# Sequence changes in a nanobody directed at a Serratia fimbrial protein

Target, a Serratia fimbrial protein or one of its domains: MAYIMKQRRASVWLAGFGVFILTAVPAQANSLISVGVSVVVSPCVIHGGQMIEVNFGEVIVPRIGGNNYIQDVKFELECKGSNAAMKLKIQGLSTTFQPGALQTSETDLGIAFKANNNALAVNEWIDFTYPKTPTLQAVPVKRAGAVLSGGDFSAMATLMVDYQ

Starting nanobody: QVKLEESGGGLVQAGGSLRLSCAASGRTSDIRLVGWFRQTPGKERELVAAINLSDGSTHYADSVKGRFTISRDNAKSTVYLQMNSLKPEDTAVYYCAAPAAKRRGPYWGPGTQVTVSS

A model of the two together, with the target as the first chain:
């Protein structure tokens, strides 16, 4: 069902085309950050062999900071056995302005990660015990004083899982 | 729009070398970051190397460090992957990818086959 302006009150109409939240939308468009994921060493299958996609939605550039726009990095992990000692890494190009953040298509925009609420630098391993996986989150970060153009952004990385 | 095309793949003996090229055309000013991925049948794509076109910083997967070198020629809008000391495990289709501003997801090339015989 396309959104159609059907109920004024609390409702979103409207419009068979998508909901258009119109004039209140800042000049910044939706920002989509796509993270490519691959399994380098297995007995595990990560996310059914499919790409993990993280979508930040609308990102208002001046509001980038702290945990603003934080998103879960949701993935499925299927390994053999239980209580297996494992490790996990996000592999990618680190930003220069903030070592450990993932470089995006925008030079002054990066993605910082968290695992179990703690900072997780790209290219660093963290330990876990399968089947319970770390809670991964991603948050946009920018160089201090940066002026960023609006629009979609993307990045690329590999999620790696291995035995400890 | 941007179009990416890989070239330089082929068959090579273990221990040999190949140089891959990723040529970008179209609105290449939108491209600030290029990566090489590889994929073997039945597996997901793996990031192999990446380069930031603005400052020249690079990243390499552990499996290729010391053997592969990513470089750029901004005047030709081309990124290279020099692959030395090739192993049979390096056999894959190699893709270049370029995230771009104002686009959901990166641009991808069609891929080039690299086959390393033992």
């Amino acid at each position: 069902m396309a959104y159609i302006m059907k109920q004024r009150r609390a409702s979103v109409w409207l419009a068979g085309f998508g909901v258009f939240i119109l004039t209140a939308v800042p000049a910044q468009a939706n920002s989509l950050i796509s993270v490519g994921v691959s399994v380098v060493v297995s007995p595990c299958v990560i996310h059914g062999g499919q790409m993990i996609e993280v979508n930040f939605g609308e990102v208002i550039v001046p509001r980038i900071g702290g945990n603003n726009y934080i998103q879960d990095v949701k993935f499925e992990l299927e390994c053999k056995g239980s209580n297996a000692a494992m490790k996990l890494k996000i592999q990618g190009l680190s930003t220069t302005f903030q070592p450990g953040a993932l470089q995006t298509s925008e030079t002054d925009l990066g993605i910082a990660f968290k695992a179990n609420n703690n900072a997780l630098a790209v290219n660093e391993w963290i330990d876990f015990t399968y089947p319970k996986t770390p809670t991964l989150q991603a948050v946009p970060v920018k160089r201090a004083g940066a002026v960023l153009s609006g629009g979609d952004f993307s990045a690329m990385a590999t999620l790696m899982v291995d035995y400890q | 729009q941007v179009k990416l095309e890989e070239s330089g793949g082929g068959l090579v003996q273990a221990g040999g070398s190949l140089r891959l090229s990723c040529a970008a055309s179209g609105r290449t000013s939108d491209i600030r970051l290029v990566g090489w991925f590889r994929q073997t049948p039945g597996k997901e794509r793996e990031l192999v190397a990446a380069i930031n076109l603005s400052d020249g910083s690079t990243h390499y997967a552990d499996s290729v460090k010391g053997r592969f070198t990513i470089s750029r020629d901004n005047a030709k809008s081309t990124v290279y992957l020099q692959m030395n000391s090739l192993k049979p495990e390096d056999t894959a289709v190699y893709y270049c990818a370029a995230p771009a501003a104002k686009r959901r997801g990166p641009y991808w090339g069609p891929g080039t086959q690299v086959t390393v015989s033992s």

The site combines target strand residues (Lys89, Gln91, Thr158) with loops carrying nonpolar Leu93 and Met156 among polar Thr96, Gln103, Thr107 and Ser154. The binder meets it with all three CDR loops and part of its framework. Numbering is sequential along each chain, not by an antibody scheme.

All structures and outcomes here are computed, and no binding was measured.

## 1. D55E and G105F

The predicted binding verdict for D55E with G105F is an improvement. In CDR2, Glu55 keeps the hydrogen bond to target Thr96, and its longer side chain also reaches target Thr107 and forms a salt bridge with Arg143. In CDR3, Phe105 finds no stable partner, while binder Lys102 gains a hydrogen bond to the target's Gly150 backbone as the binder repositions. Neither change can be credited alone, and both enter the current lead.

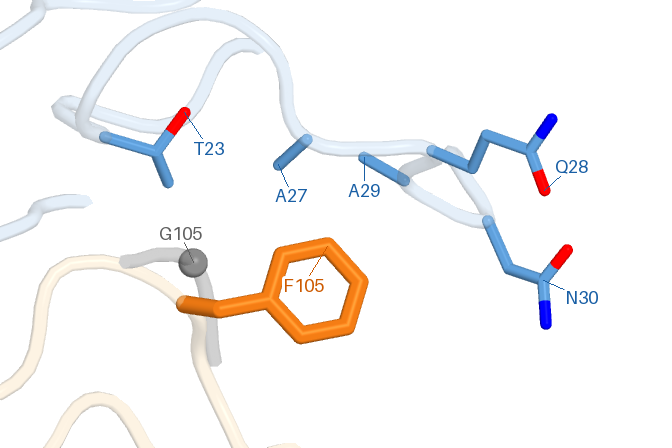
G105F near target Thr23, Ala27 and Gln28, with the old side chain gray, the new one orange and target residues blue. Only one of the repeated predictions is pictured each time, with dashes for its possible hydrogen bonds; the discussion ignores those that don't recur across predictions.

## 2. P99L

With P99L, affinity is predicted to increase. Binder Pro99, in CDR3, lies against target Ser105, Ser154 and Met156. Leucine trades the first of these for Ala155, and binder Arg32 takes up the contact with target Ser105. A larger, more flexible nonpolar side chain probably suits the target's Ala155–Met156 surface. The change is carried forward.

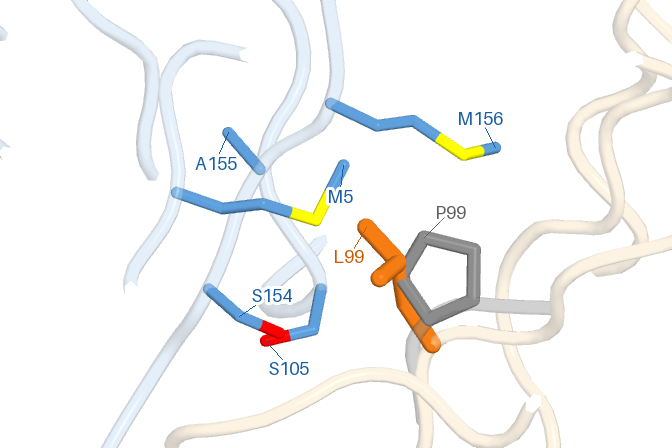
P99L with target Ser105, Ser154, Ala155 and Met156.

## 3. R103Q and R104N

The modelled effect of R103Q and R104N is neutral. Binder residue 103 bonds to target Ser154 through its backbone, which glutamine preserves. Binder Asn104 still contacts target Asp152 and adds Thr23. Neither CDR3 charge appears necessary, and the current lead stands.

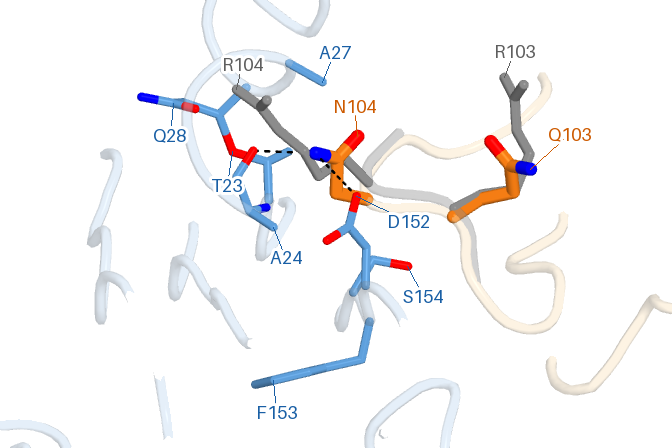
R103Q and R104N near target Thr23, Asp152 and Ser154.

## 4. V34L and N52Y

For V34L with N52Y, the computed verdict is weaker binding. Binder residue 34 only grazes target Met156 in either form. Tyr52, in CDR2, turns a marginal contact with target Leu93 and Gln103 into close packing and adds hydrogen bonds to target Ser105 and Thr107. However, binder Leu33 loses target Leu93 and Gln103, and binder Ser54 loses its bond to target Thr107. The ring may displace more useful contacts than it makes.

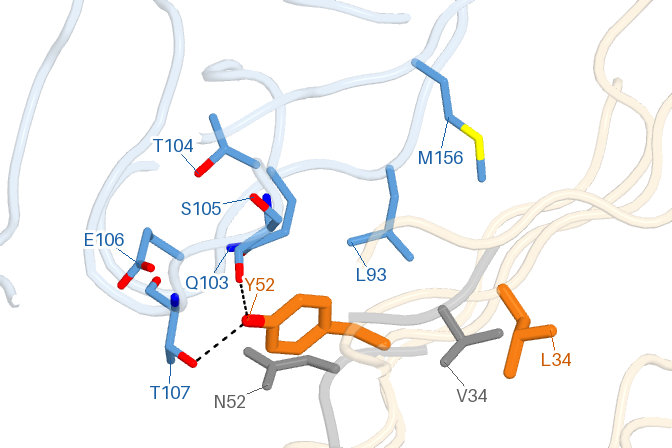
V34L and N52Y with target Leu93, Gln103, Thr107 and Met156.

## 5. H59W and P106M

Given H59W and P106M, predicted affinity stays put. In CDR2, Trp59 covers target Gln91, Gly92 and Leu93 as histidine does, but hydrogen-bonds to target Asn123 instead of the Gly92 backbone. Binder Met106 reaches target Met156, whereas proline has no lasting contact. Binder Leu33 loses target Leu93 and Gln103, so gains and losses may cancel.

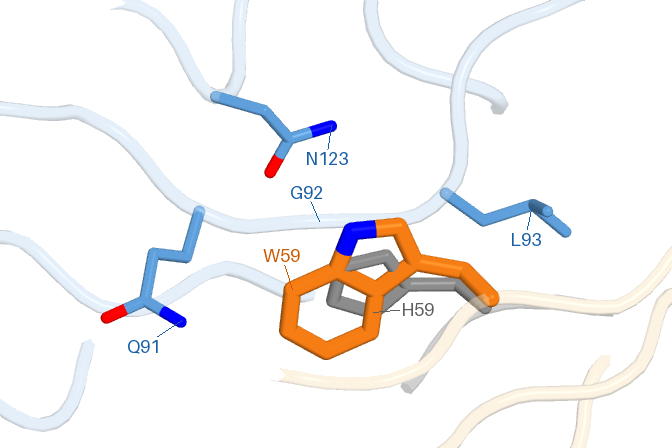
H59W with target Gln91, Gly92, Leu93 and Asn123.

## 6. R103K and P106L

The expected effect of R103K and P106L is negligible. Binder Lys103 retains the backbone bond to target Ser154, and binder Leu106 adds nonpolar contact with target Ile21 and Met156. The loss of a backbone bond between binder Lys102 and target Asp152 may offset this.

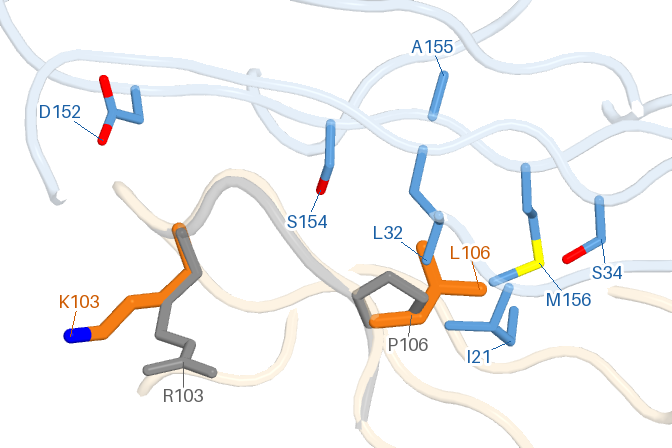
R103K and P106L near target Ile21, Ser154 and Met156.

## 7. G35V and F105M

The verdict for G35V with F105M is steady predicted binding. Binder residue 35 gives up a faint contact with target Met156, and binder Met105 lacks the contact that Phe105 makes with target Lys6 in the current lead. Binder Pro106 and Trp108 meet target Met156 as binder Leu33 leaves it, which may compensate.

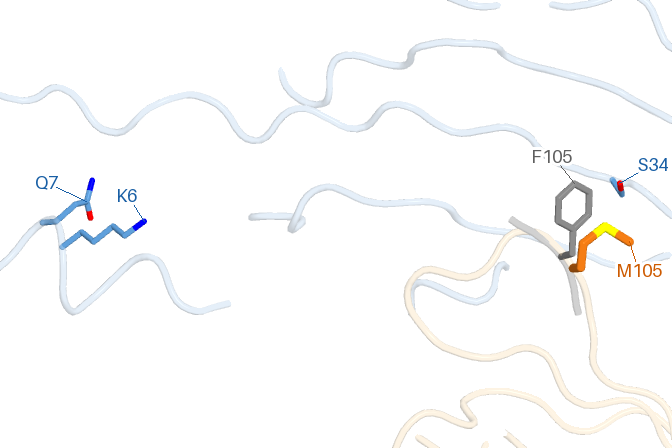
F105M near target Lys6, Gln7 and Ser34.

## 8. S57T

With S57T, affinity is expected to hold level. Serine and threonine at this CDR2 position both merely brush target Leu93 and Thr96, so the added methyl has little to engage. Binder Ala50 and Asn52 replace Leu33 against target Leu93.

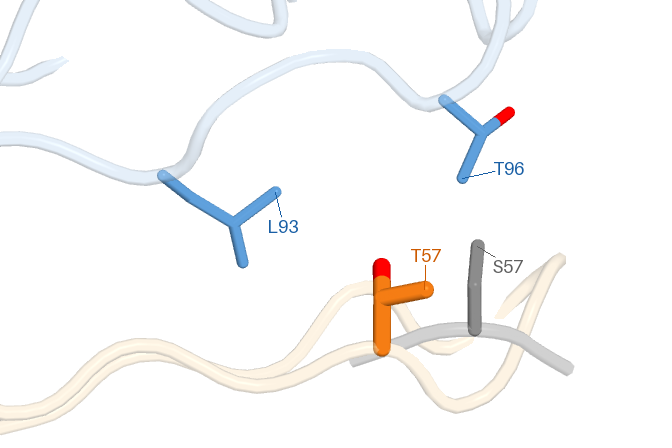
S57T beside target Leu93 and Thr96.

## 9. F105D

F105D has a neutral effect on modelled binding. Binder Asp105 loses the ring's contact with target Lys6 and forms no salt bridge in its place. That contact therefore seems to contribute little.

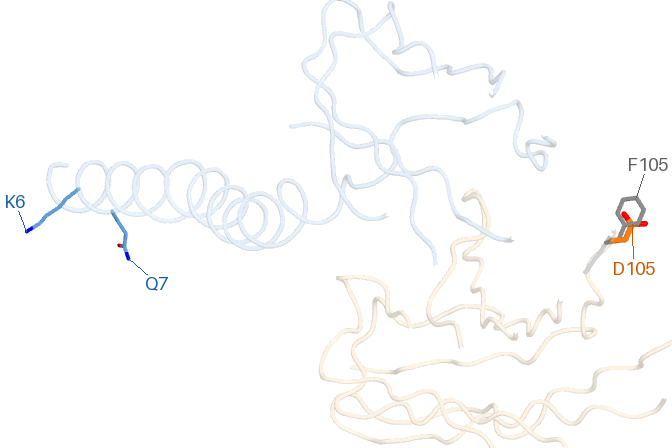
F105D near target Lys6 and Gln7.

## 10. R104G

The computed verdict for R104G is unchanged binding. Binder Arg104 rests against target Asp152, while glycine only skims that region. Removing the whole side chain without penalty suggests that it is dispensable.

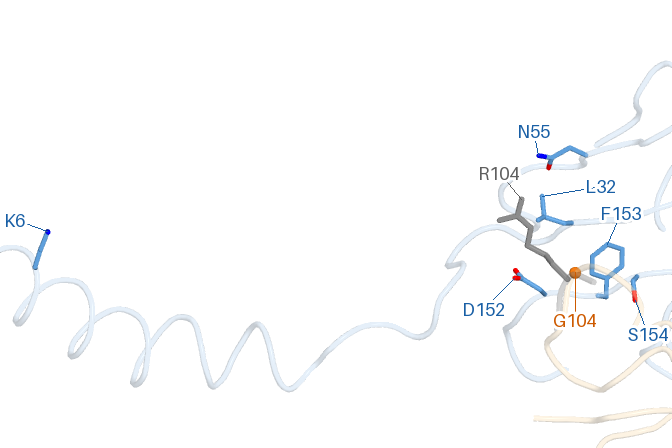
R104G near target Asp152, Phe153 and Ser154.

## 11. G35D and A50G

With G35D and A50G, predicted affinity decreases. Binder Asp35 sits at the edge of target Met156, and binder Gly50 loses alanine's slight contact with that residue. Binder Leu33 also separates from target Leu93 and Met156. Since valine is tolerated at 35 in mutant 7, a charge beside this nonpolar patch is a plausible cause, though A50G may contribute.

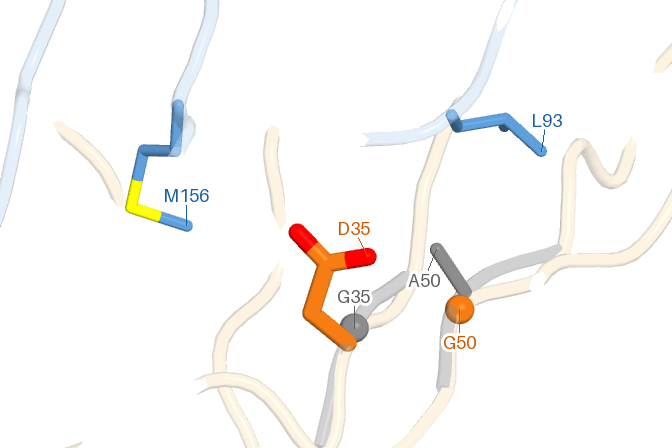
G35D and A50G with target Leu93 and Met156.

## 12. E55L

The predicted effect of E55L is neutral. Binder Leu55 keeps contact with target Thr107 but loses the hydrogen bond to Thr96 and the salt bridge with Arg143. These polar links appear optional, perhaps because water competes for them.

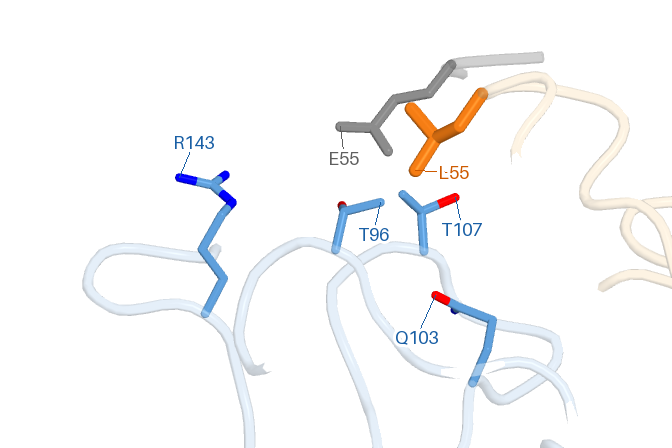
E55L with target Thr96, Thr107 and Arg143.

## 13. S57T and P106T

For S57T with P106T, the modelled verdict is steady binding. Both binder threonines remain peripheral, 57 near target Leu93 and Thr96, and 106 just reaching target Ile21. Binder Leu33 loses target Leu93 and Met156, possibly balanced by binder Ala50 meeting target Leu93 and binder Lys102 pairing with target Glu106.

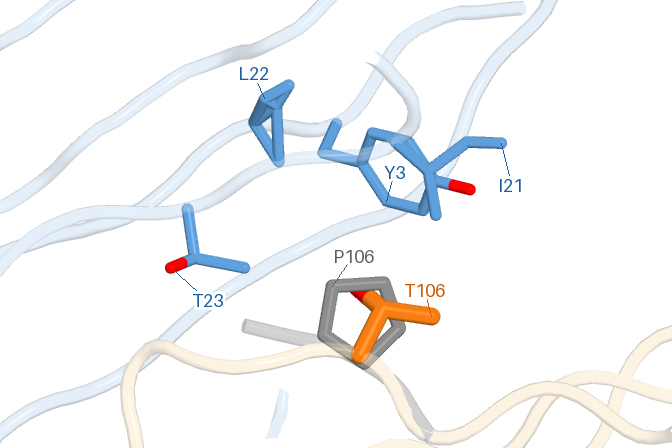
P106T near target Tyr3, Ile21 and Thr23.

## 14. L33N and P106D

Given L33N and P106D, affinity is expected to fall. In CDR1, Leu33 spans target Leu93, Gln103 and Met156, whereas asparagine offers only a hydrogen bond to the target's Thr104 backbone. Binder Asp106, like proline, has no stable partner, and binder Lys102 loses its bond to target Gly150. A polar residue probably suits the patch poorly, but the added charge at 106 may share responsibility.

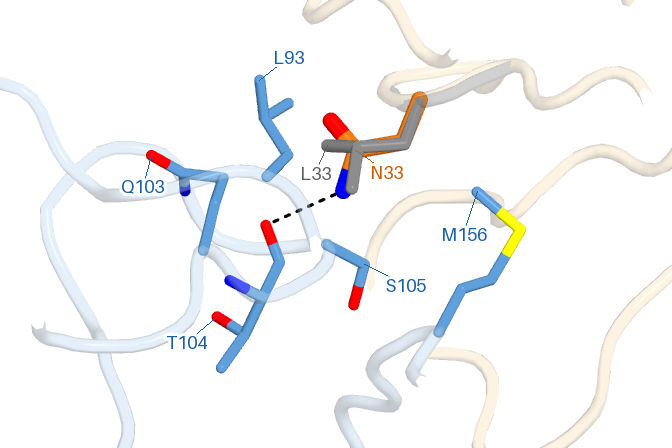
L33N with target Leu93, Gln103, Thr104 and Met156.

## 15. F105E

The computed effect of F105E on binding is neutral. Like aspartate, binder Glu105 loses target Lys6 and gains no lasting partner. Elsewhere, binder Lys102 forms a salt bridge with target Glu106, while binder Leu33 leaves target Met156.

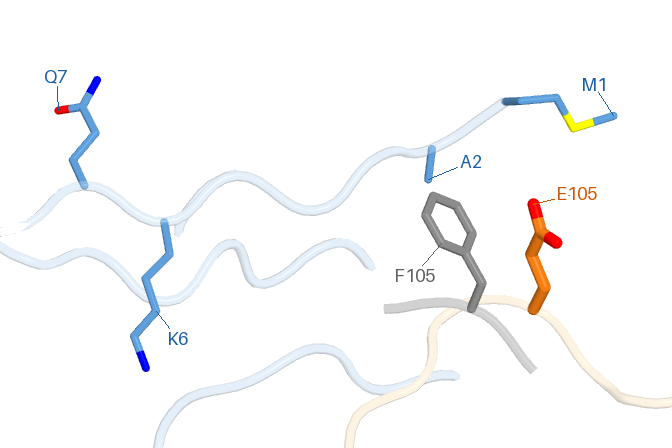
F105E near target Met1, Lys6 and Gln7.

## 16. L33W and L99I

The verdict for L33W with L99I is much weaker predicted binding. Binder Trp33 keeps target Leu93 and Met156 but loses Gln103, and binder Ile99 exchanges target Ser154 for Ser105. Binder His59 also loses its bond to the target's Gly92 backbone. The contacts alone do not explain so large a drop. A bulky ring and a β-branched residue may fit poorly together around target Met156.

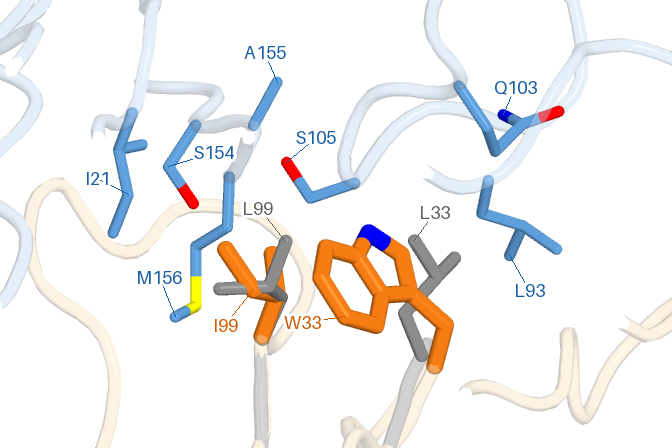
L33W and L99I with target Leu93, Gln103, Ser154 and Met156.

## Final design and what the predictions favor

The best design is mutant 2, carrying D55E, P99L and G105F: QVKLEESGGGLVQAGGSLRLSCAASGRTSDIRLVGWFRQTPGKERELVAAINLSEGSTHYADSVKGRFTISRDNAKSTVYLQMNSLKPEDTAVYYCAALAAKRRFPYWGPGTQVTVSS

It is predicted to bind far better than the starting nanobody, and its interface is modelled with confidence.

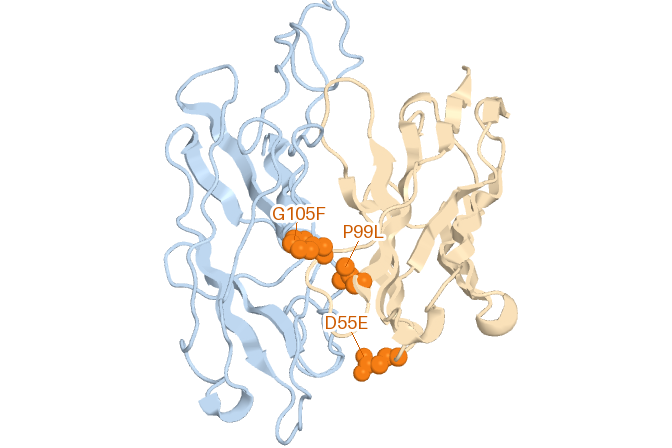
The final complex, with the target pale blue, the binder pale orange and side chains that differ from the start as orange spheres.

The predictions favor medium-sized nonpolar side chains over target Leu93, Ala155 and Met156. Binder Leu33 and Leu99 supply these, supported by Phe37, and Leu99 is the only gain isolated by a single change.

Around this core, binder Ser54 bonds to target Thr107, His59 to target Gly92, and Asp62 pairs with target Lys89. The backbones of binder residues 47, 102 and 103 add hydrogen bonds. Of these outer positions, only 59 and 103 are varied, and both accept substitutes. Binder positions 55, 57, 104 and 105 are also tolerant, and extra nonpolar contact at 106 brings no evident gain.

The predictions disfavor asparagine or tryptophan at binder position 33, aspartate at 35 and tyrosine at 52. Each is tested only alongside another change (P106D, L99I, A50G and V34L, respectively), so these cautions apply most firmly to the pairs.